# Editing a minibinder against a Steroidobacteraceae hotdog domain

The starting design was a 75-residue minibinder that laid a strand and a helix against its target, a hotdog domain-containing protein from Steroidobacteraceae.

Target: MSGSLEGVIRVRMSTADGHYAGGLVDGARIVQLFGDAVTELLIRHDGDEGLSRVMNAEFLAPVRSGDFLEIRAKVVAVGKSSRTIECTAHKIIELVDPNDSAANVLPEPLLVAKLTDVAVVPLDKQRNVK

Starting binder: RRRRFQYLYFNLKFSDKFSKEQVEQTVYSAMKLLFQLALKFLARYDDDDDDDDDVFTVTVRFKYGDDVKTFTLQL

Backbone model:
Amino acid sequence: MSGSLEGVIRVRMSTADGHYAGGLVDGARIVQLFGDAVTELLIRHDGDEGLSRVMNAEFLAPVRSGDFLEIRAKVVAVGKSSRTIECTAHKIIELVDPNDSAANVLPEPLLVAKLTDVAVVPLDKQRNVK
Amino acid sequence: RRRRFQYLYFNLKFSDKFSKEQVEQTVYSAMKLLFQLALKFLARYDDDDDDDDDVFTVTVRFKYGDDVKTFTLQL
């Protein structure tokens, strides 16, 4: 079991995710994806979903329906009951035109958001004690 | 006996590539997510502690350009 765990979610932003003019995706949807990635790492590390305590999010670029995002998370610090996870969201694919099916794989993934989560797993919930 | 202070803190920052409307909607939606997280946290905190004066504080802070706003709620 490594001391540093990483996770990846790759997801397409559906039409249901695009609630604004131009098919814009609410930043809260990206926060949900970060939360899913964090929760997976807490489960893998501790056997428990954990609870977020402090979240610092930065939204850098808009996201639209049809975009593919790659959500990456990594455990960067482990305290007694705290876990610090760093997350990024990159756009890796986008539509050429929102009214057309043509799409581009971006030559360089675009960082669209990032988040740091300081989560807690109470001592009595830690099931993977080493 | 002392009051125990429990908290959730969510800090949001937006680049200038977002409209005010996008920021406001994201903050609104994030506040809803934060309430669900707080309810989950309260459910997991052992209620058979006999400390009736626990305080759970939820804080959302966001920054957009030069505007900084903070919302705090006790549960």
């Amino acid at each position: 079991m490594s001391g540093s765990l990483e996770g990846v979610i790759r997801v397409r932003m559906s039409t249901a995710d695009g609630h604004y003019a131009g098919g814009l995706v609410d930043g809260a949807r990206i926060v949900q994806l970060f939360g899913d990635a964090v929760t997976e790492l807490l489960i893998r590390h501790d056997g428990d979903e954990g609870l977020s305590r402090v979240m610092n999010a930065e939204f850098l670029a808009p996201v639209r329906s049809g975009d593919f995002l790659e959500i990456r998370a990594k455990v960067v610090a482990v305290g007694k009951s705290s876990r610090t996870i760093e997350c990024t969201a990159h756009k890796i694919i986008e539509l050429v035109d929102p009214n057309d099916s043509a799409a581009n794989v971006l030559p360089e993934p675009l960082l669209v958001a990032k988040l740091t989560d300081v989560a807690v797993v109470p001592l009595d919930k830690q099931r993977n004690v080493k | 006996r002392r009051r125990r202070f429990q908290y959730l803190y969510f800090n949001l920052k937006f680049s200038d590539k977002f409209s005010k409307e996008q920021v406001e909607q994201t903050v609104y939606s994030a506040m809803k997510l934060l309430f669900q997280l707080a309810l989950k946290f309260l459910a997991r905190y052992d209620d058979d502690d006999d400390d009736d004066d626990d305080v759970f504080t939820v804080t959302v802070r966001f920054k957009y350009g030069d505007d900084v706003k903070t919302f705090t709620l006790q549960l």

The binder's first strand paired backbone to backbone with the target's R53, M55, A57 and F59. Binder F10 faced target V31, M55 and A57, while binder L12, F14 and F18 gathered around target F59. The binder's first helix ran from target Y20 and L24, past V31, to the acidic loop holding E49.

All structures and binding outcomes here were computed, with no experimental backing. Each mutant was compared with the parent, meaning the best design up to that point. Edited residues always belong to the binder.

## 1. F10I + F18I + R44Y

F10 lay against target V31, M55 and A57, and F18 against target F59 through P62. R44 formed a salt bridge with target E49 and a hydrogen bond to the G50 backbone. The edits left predicted binding about unchanged, and the parent stayed.

Both isoleucines kept most of the old contacts. Y44 hydrogen-bonded to target D48 and reached L51, P122 and K125, which may have offset the lost salt bridge.

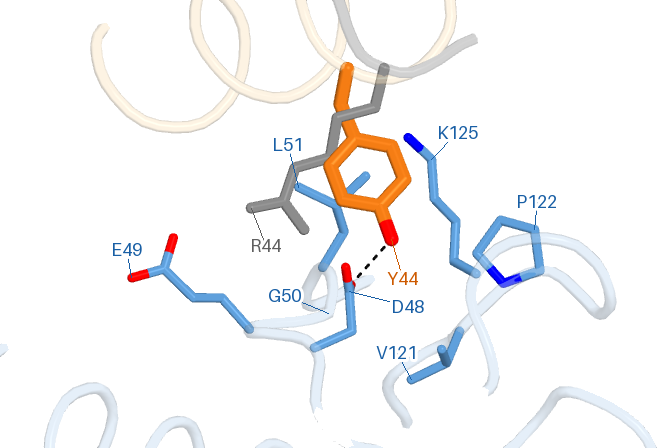
R44Y near target D48, E49, L51, P122 and K125, with the old side chain gray, the new one orange and target residues blue. These views use one predicted model apiece and draw its polar contacts as dashes; only those that persist from model to model count as bonds in the text.

## 2. L8I + K40R

L8 rested on target R53, and K40 formed a salt bridge with target E49. The change was predicted to be roughly neutral for binding and was not kept.

I8 only grazed target S52, R53 and M55, and R40 had no stable partner. Neither original contact seems to have contributed much.

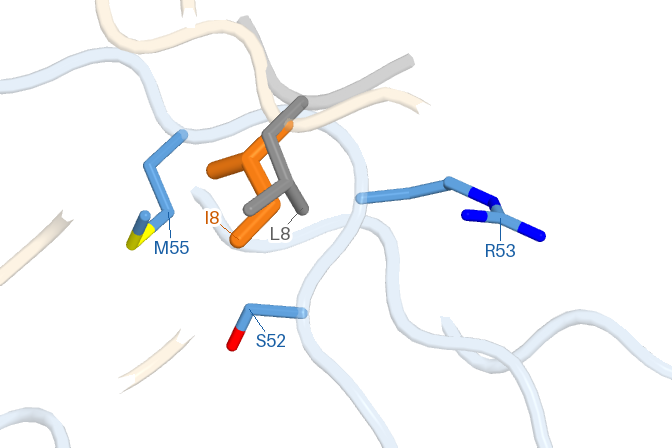
L8I beside target S52, R53 and M55.

## 3. L12I + L37W

L12 sat against target F59, while L37 just brushed target M55. Our model estimated that this pair boosted binding, and it became the parent.

I12 kept the F59 contact, and W37 settled against target G35 and M55. Glycine leaves room on a helix surface, which the large indole plausibly filled. Binder L34 also reached M55, and binder Y45 gained hydrogen bonds to target D48 and the G50 backbone. Tryptophan is the likelier contributor, though neither edit was tested alone.

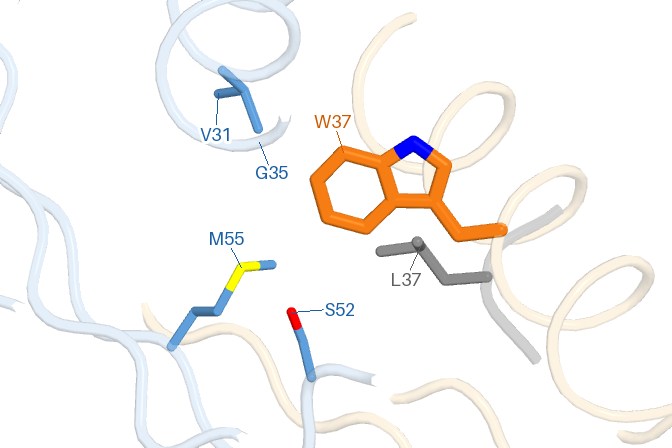
L37W among target V31, G35, S52 and M55.

## 4. Q6I + S29D + K40R

Q6 hydrogen-bonded to target R53 and S29 to target D26, while K40 had no lasting contact in this parent. The edits left computed binding essentially where it was and were dropped.

I6 skimmed target L51, and D29 put a negative charge beside D26. New salt bridges, from R40 to target E49 and binder R44 to target D48, may have compensated, or these positions may simply matter little.

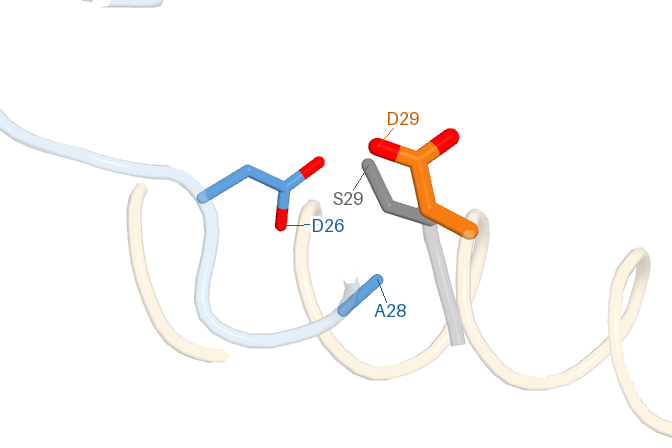
S29D near target D26 and A28.

## 5. Q22M + L33I + L34T

Q22 touched target L24, L33 covered target V31 and Q32, and L34 met target M55. The change was predicted to hurt binding, so the parent stood.

M22 added target P62, but I33 exchanged V31 for A28 and T34 hardly reached M55. Both isoleucine and threonine branch near the backbone and favor helices less than leucine, so looser packing over V31 and M55 is a reasonable guess.

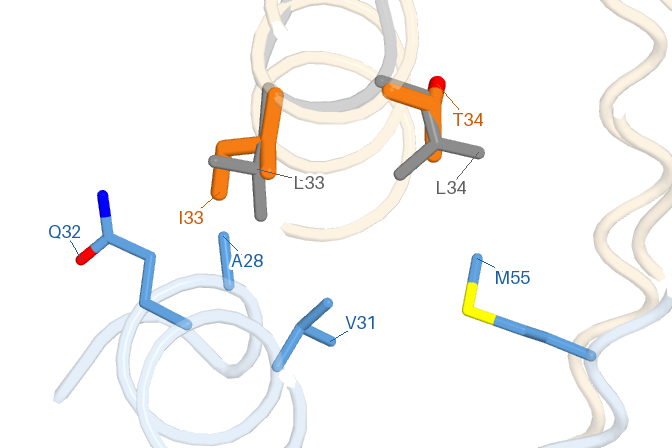
L33I + L34T facing target A28, V31, Q32 and M55.

## 6. F10Q + R44Y

In this parent, F10 contacted target V31, M55, A57 and L115, and R44 paired with target E49. Our model estimated that the edits greatly diminished binding, and they were discarded.

Q10 retained only M55. Y44 bonded to target D48, while binder Y45 lost its hydrogen bonds. Since R44Y had been tolerated in mutant 1, suspicion falls mainly on glutamine: a polar amide is costly to bury among hydrophobic side chains.

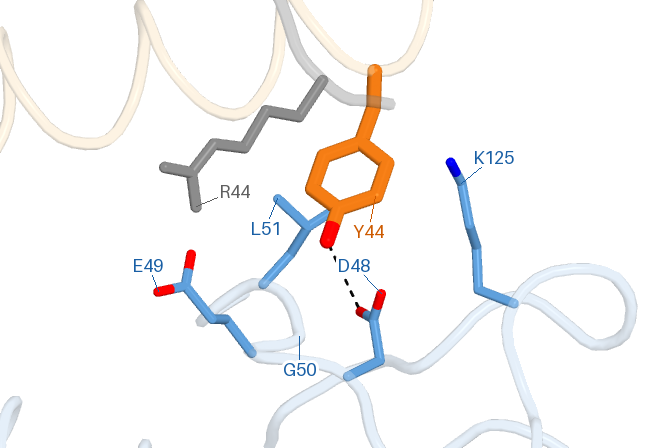
R44Y near target D48, E49, G50, L51 and K125.

## 7. K13E + A30K

K13 lay alongside target E58 and made backbone bonds to A57 and F59. A30 was in faint contact with target A28. The pair sharply weakened predicted binding and was dropped.

E13 kept the backbone bonds but placed its negative charge next to E58. K30 pressed against target Y20 and D26, and binder F10 lost target A57 and L115. Charge repulsion, crowding by the long lysine, or both could be responsible.

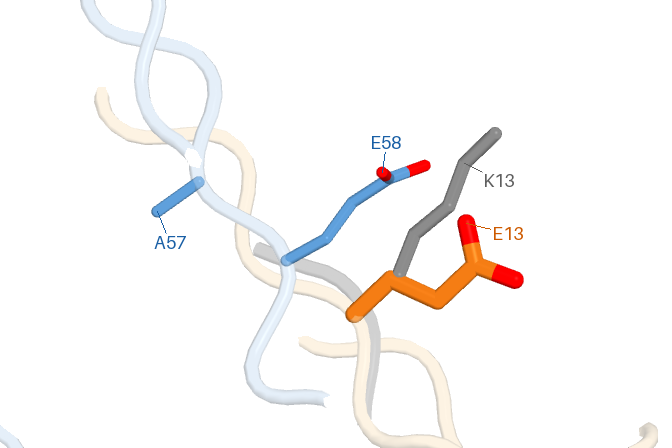
K13E beside target A57 and E58.

## 8. F18Y + L33F

F18 covered target F59 through P62, and L33 lay on target V31 and Q32. The change was predicted to hurt binding badly, and the parent remained.

Both replacements kept those neighbors, and Y18 even added a hydrogen bond to the target's A61 backbone. Elsewhere, binder F10 lost target L115 and binder L34 lost target M55. The bulkier residues may have shifted the fit, but the contacts do not explain so large a drop.

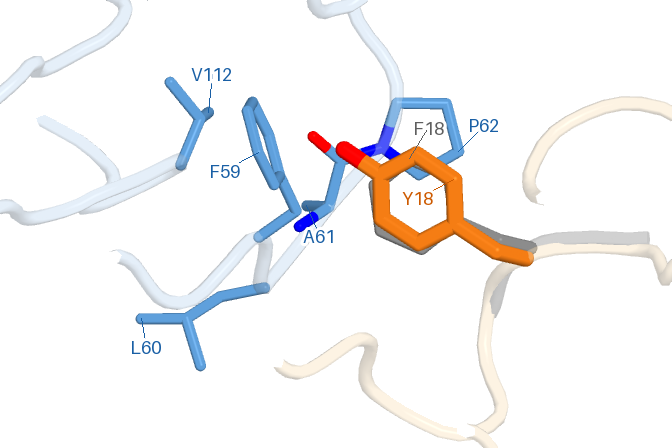
F18Y against target F59, L60, A61 and P62.

## 9. Y9F + L33M + Y45F

Y9 made backbone bonds to target R53 and M55, and L33 touched target V31 and Q32. Y45 hydrogen-bonded to target D48 and G50 and nestled against L51, P122 and K125. Our model estimated that these edits diminished binding, so none was kept.

F9 and M33 preserved their contacts, but F45 was left just grazing K125, and binder W37 lost target G35 and M55. Removing the Y45 hydroxyl may have loosened this end of the helix.

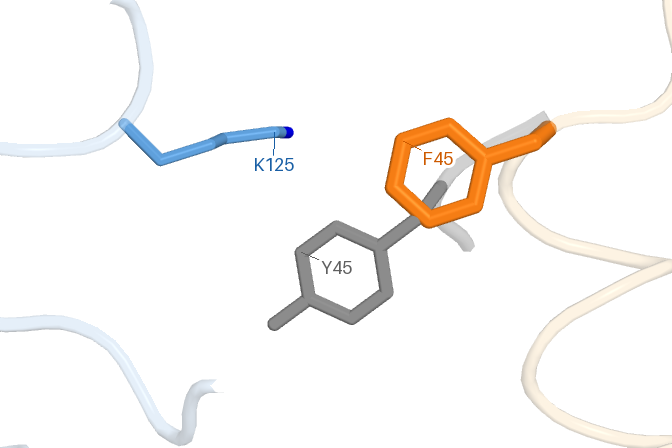
Y45F near target K125, with the old binder laid onto the new pose.

## 10. F14V + K17V + A30P

F14 leaned on target F59, K17 touched target A61, and A30 brushed target A28. The combination weakened modelled binding by a large margin and was set aside.

V14 still met F59, V17 scarcely reached target L60 and P62, and P30 touched target G27. Binder S15 and T26 lost hydrogen bonds to the target backbone. Proline lacks the amide hydrogen a helix needs, making it a natural suspect, though the smaller residue at 14 may also have cost packing.

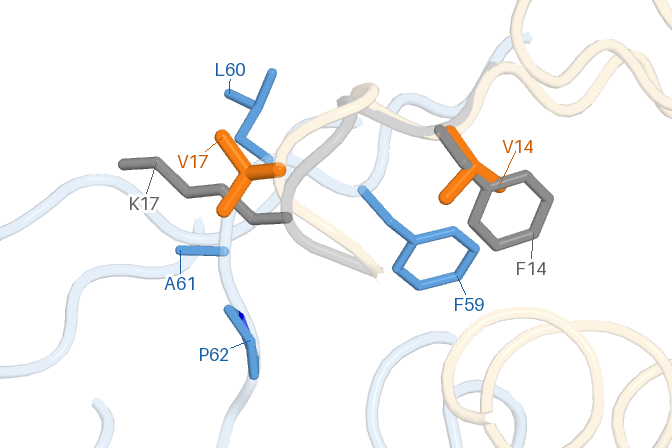
K17V + F14V near target F59, L60, A61 and P62.

## 11. Y7D + F18H

Y7 lay along target R53 and made a backbone hydrogen bond with it, while F18 covered target F59 through P62. The change was expected to hurt binding and was not carried forward.

D7 kept the backbone bond but lost the packing and formed no salt bridge. H18 touched the same residues as before. Histidine's polar ring may suit this greasy patch poorly, and aspartate is also a poor strand former.

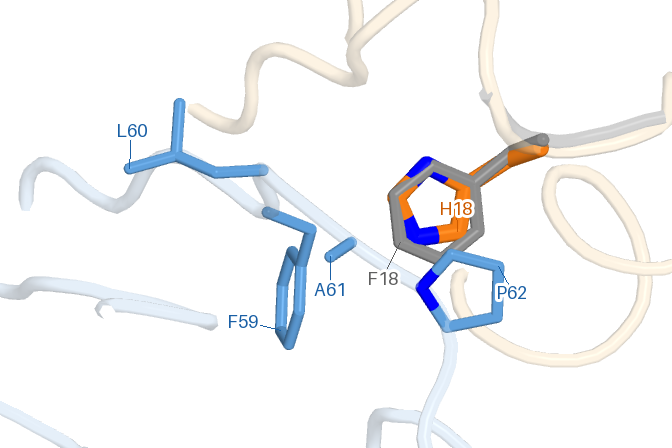
F18H against target F59, L60, A61 and P62.

## 12. L8I + F10L + F41Y

L8 touched target S52 and R53, F10 contacted target V31, M55, A57 and L115, and F41 rested on target L51. Our model estimated that the edits boosted binding, and this mutant became the parent.

I8 made only glancing contacts, and L10 kept V31 and M55. Y41 held on to L51 and added a hydrogen bond to the target's S52 backbone, and binder W37 now reached S52 too. That bond is an appealing explanation, though leucine may also have fitted better at 10. No mutant separated the two.

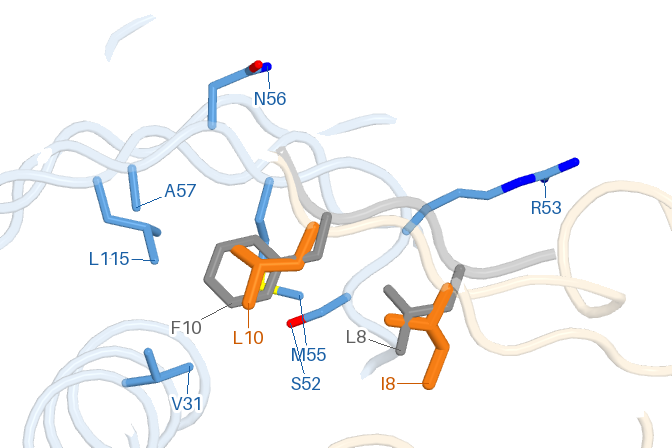
F10L + L8I near target V31, S52, R53, M55, A57 and L115.

## 13. Y7K + N11W + A30V

Y7 hydrogen-bonded to target R53 and lay against it and V54. N11 made backbone bonds to target M55 and A57 plus a hydrogen bond to N56, and A30 grazed target A28. The edits left predicted binding about the same and were not kept.

K7 almost lost R53, W11 rested on N56 without that hydrogen bond, and V30 met A28 more fully. The backbone pairing at 11 survived, which probably mattered more than its side chain.

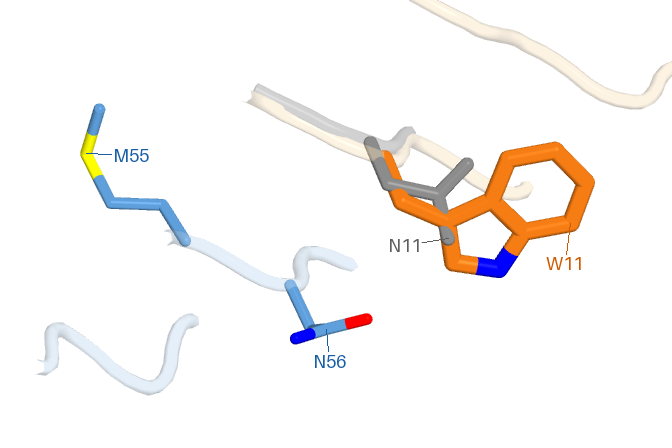
N11W beside target M55 and N56.

## 14. S29D + T57I

S29 hydrogen-bonded to target D26, and T57, on the binder's second strand, had no regular target contact. The change was computed to be about neutral for binding, so the parent stayed.

I57 remained clear of the target, and D29 again sat beside D26. With no new salt bridge to offset the like charges this time, position 29 looked tolerant.

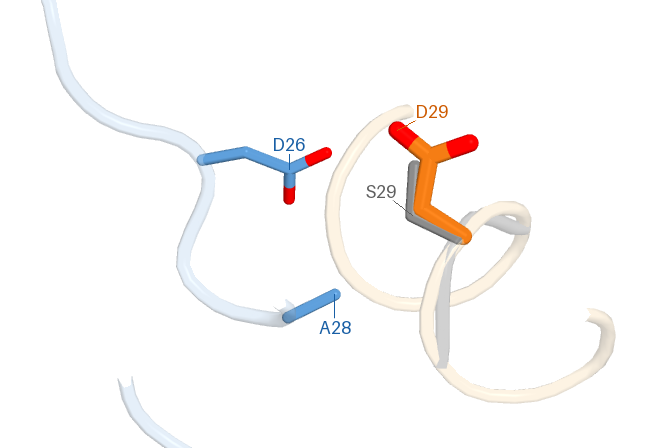
S29D beside target D26 and A28.

## 15. R3G + Q22K + L33K

R3 had no stable target partner, Q22 touched target L24, and L33 covered target V31 and Q32. Our model estimated that the edits diminished binding, and they were dropped.

G3 stayed out of contact and K22 kept L24. K33 moved from V31 toward target A28, and binder T26 lost its bond to the target's G27 backbone. Lysine is probably a poor cover for hydrophobic V31, although its effect was not isolated.

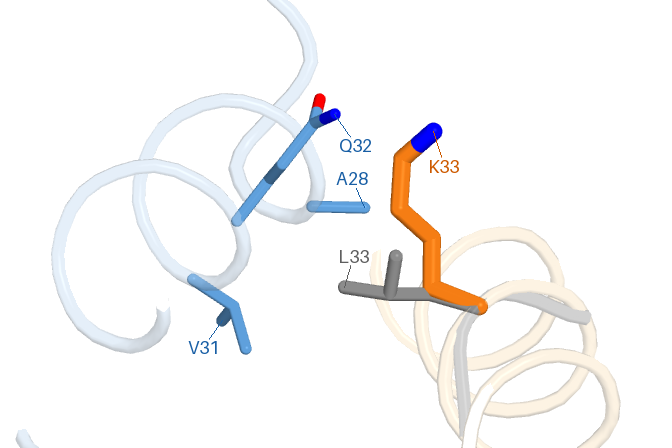
L33K facing target A28, V31 and Q32.

## 16. L39R + K40R + F56Y

None of L39, K40 and F56 touched the target consistently. The edits made little difference to predicted binding, and the parent was retained.

Neither arginine found a partner. Y56 gained a hydrogen bond to target R53, but such a bond at the rim may do little more than replace one to water.

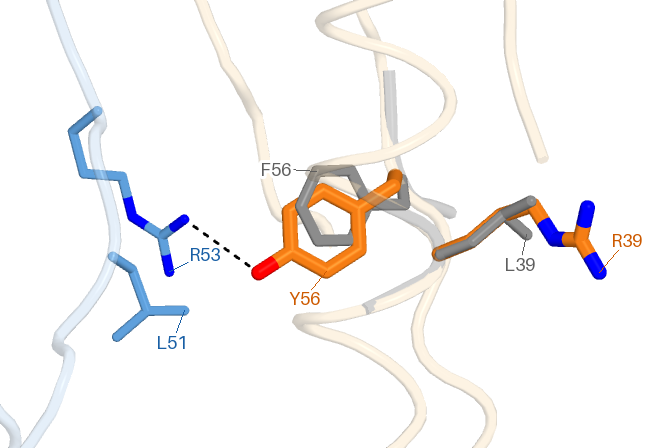
F56Y + L39R, shown with target L51 and R53.

## 17. S29D + K40R

S29 bonded to target D26, while K40 had no settled contact. The change was predicted to be roughly neutral for binding and was not adopted.

D29 again neighbored D26, and R40 formed a salt bridge with target E49. As in mutant 4, these charges seemed either to cancel or to count for little.

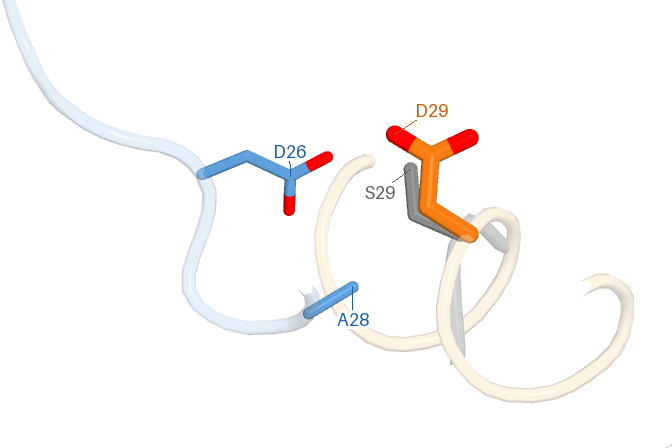
S29D next to target D26 and A28.

## 18. Q6I + Y64V

Neither Q6 nor Y64, on the binder's second strand, made lasting target contact in this parent. Our model estimated that the pair diminished binding, so it was discarded.

I6 just brushed target R53, and V64 stayed away from the target, so the contacts offer no explanation. Q6I had been tolerated in mutant 4, hinting that Y64 may support the binder's own fold.

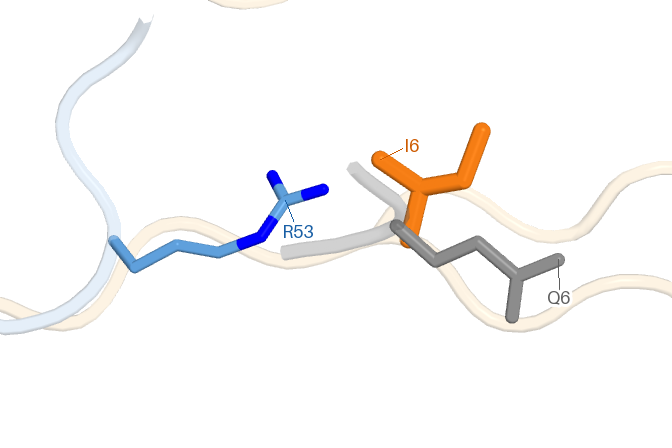
Q6I near target R53.

## What the predictions favor against this target

The best design was mutant 12, carrying L8I + F10L + L12I + L37W + F41Y. Its predicted binding was far better than the starting design's, with a confidently modelled interface.

Final binder: RRRRFQYIYLNIKFSDKFSKEQVEQTVYSAMKLLFQWALKYLARYDDDDDDDDDVFTVTVRFKYGDDVKTFTLQL

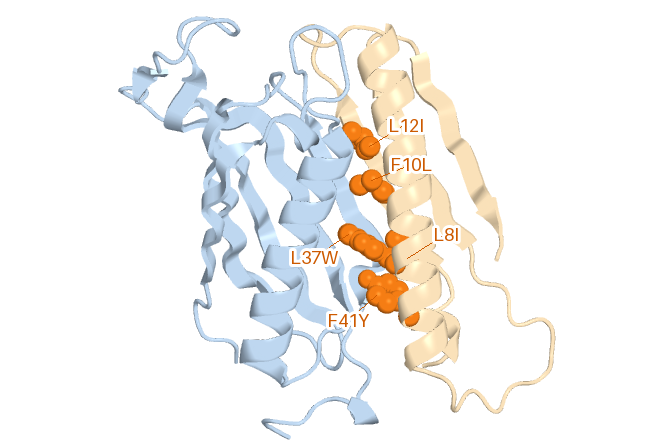
The final complex, with the target pale blue, the binder pale orange and side chains that differ from the start as orange spheres.

The predictions favor a strand whose backbone, at binder positions 9, 11, 13 and 15, pairs with target R53 through F59. Position 10 suits a hydrophobic side chain facing target V31 and M55, and hydrophobic residues at 12, 14 and 18 suit target F59.

On the helix, they favor leucines at 33 and 34, tryptophan at 37 over target G35, and tyrosine at 41 bonding to the target's S52 backbone. Just beyond it, tyrosine at 45 suits target L51, P122 and K125. Every mutant that replaced L33 fared worse, though always alongside other edits. Changes at 29 and 40 brought little either way.

Since edits came in groups, the warnings are inferences. The predictions argue against a polar residue at 10, a ring with polar atoms at 18, an acid at 13 beside target E58, and lysine or proline at 30.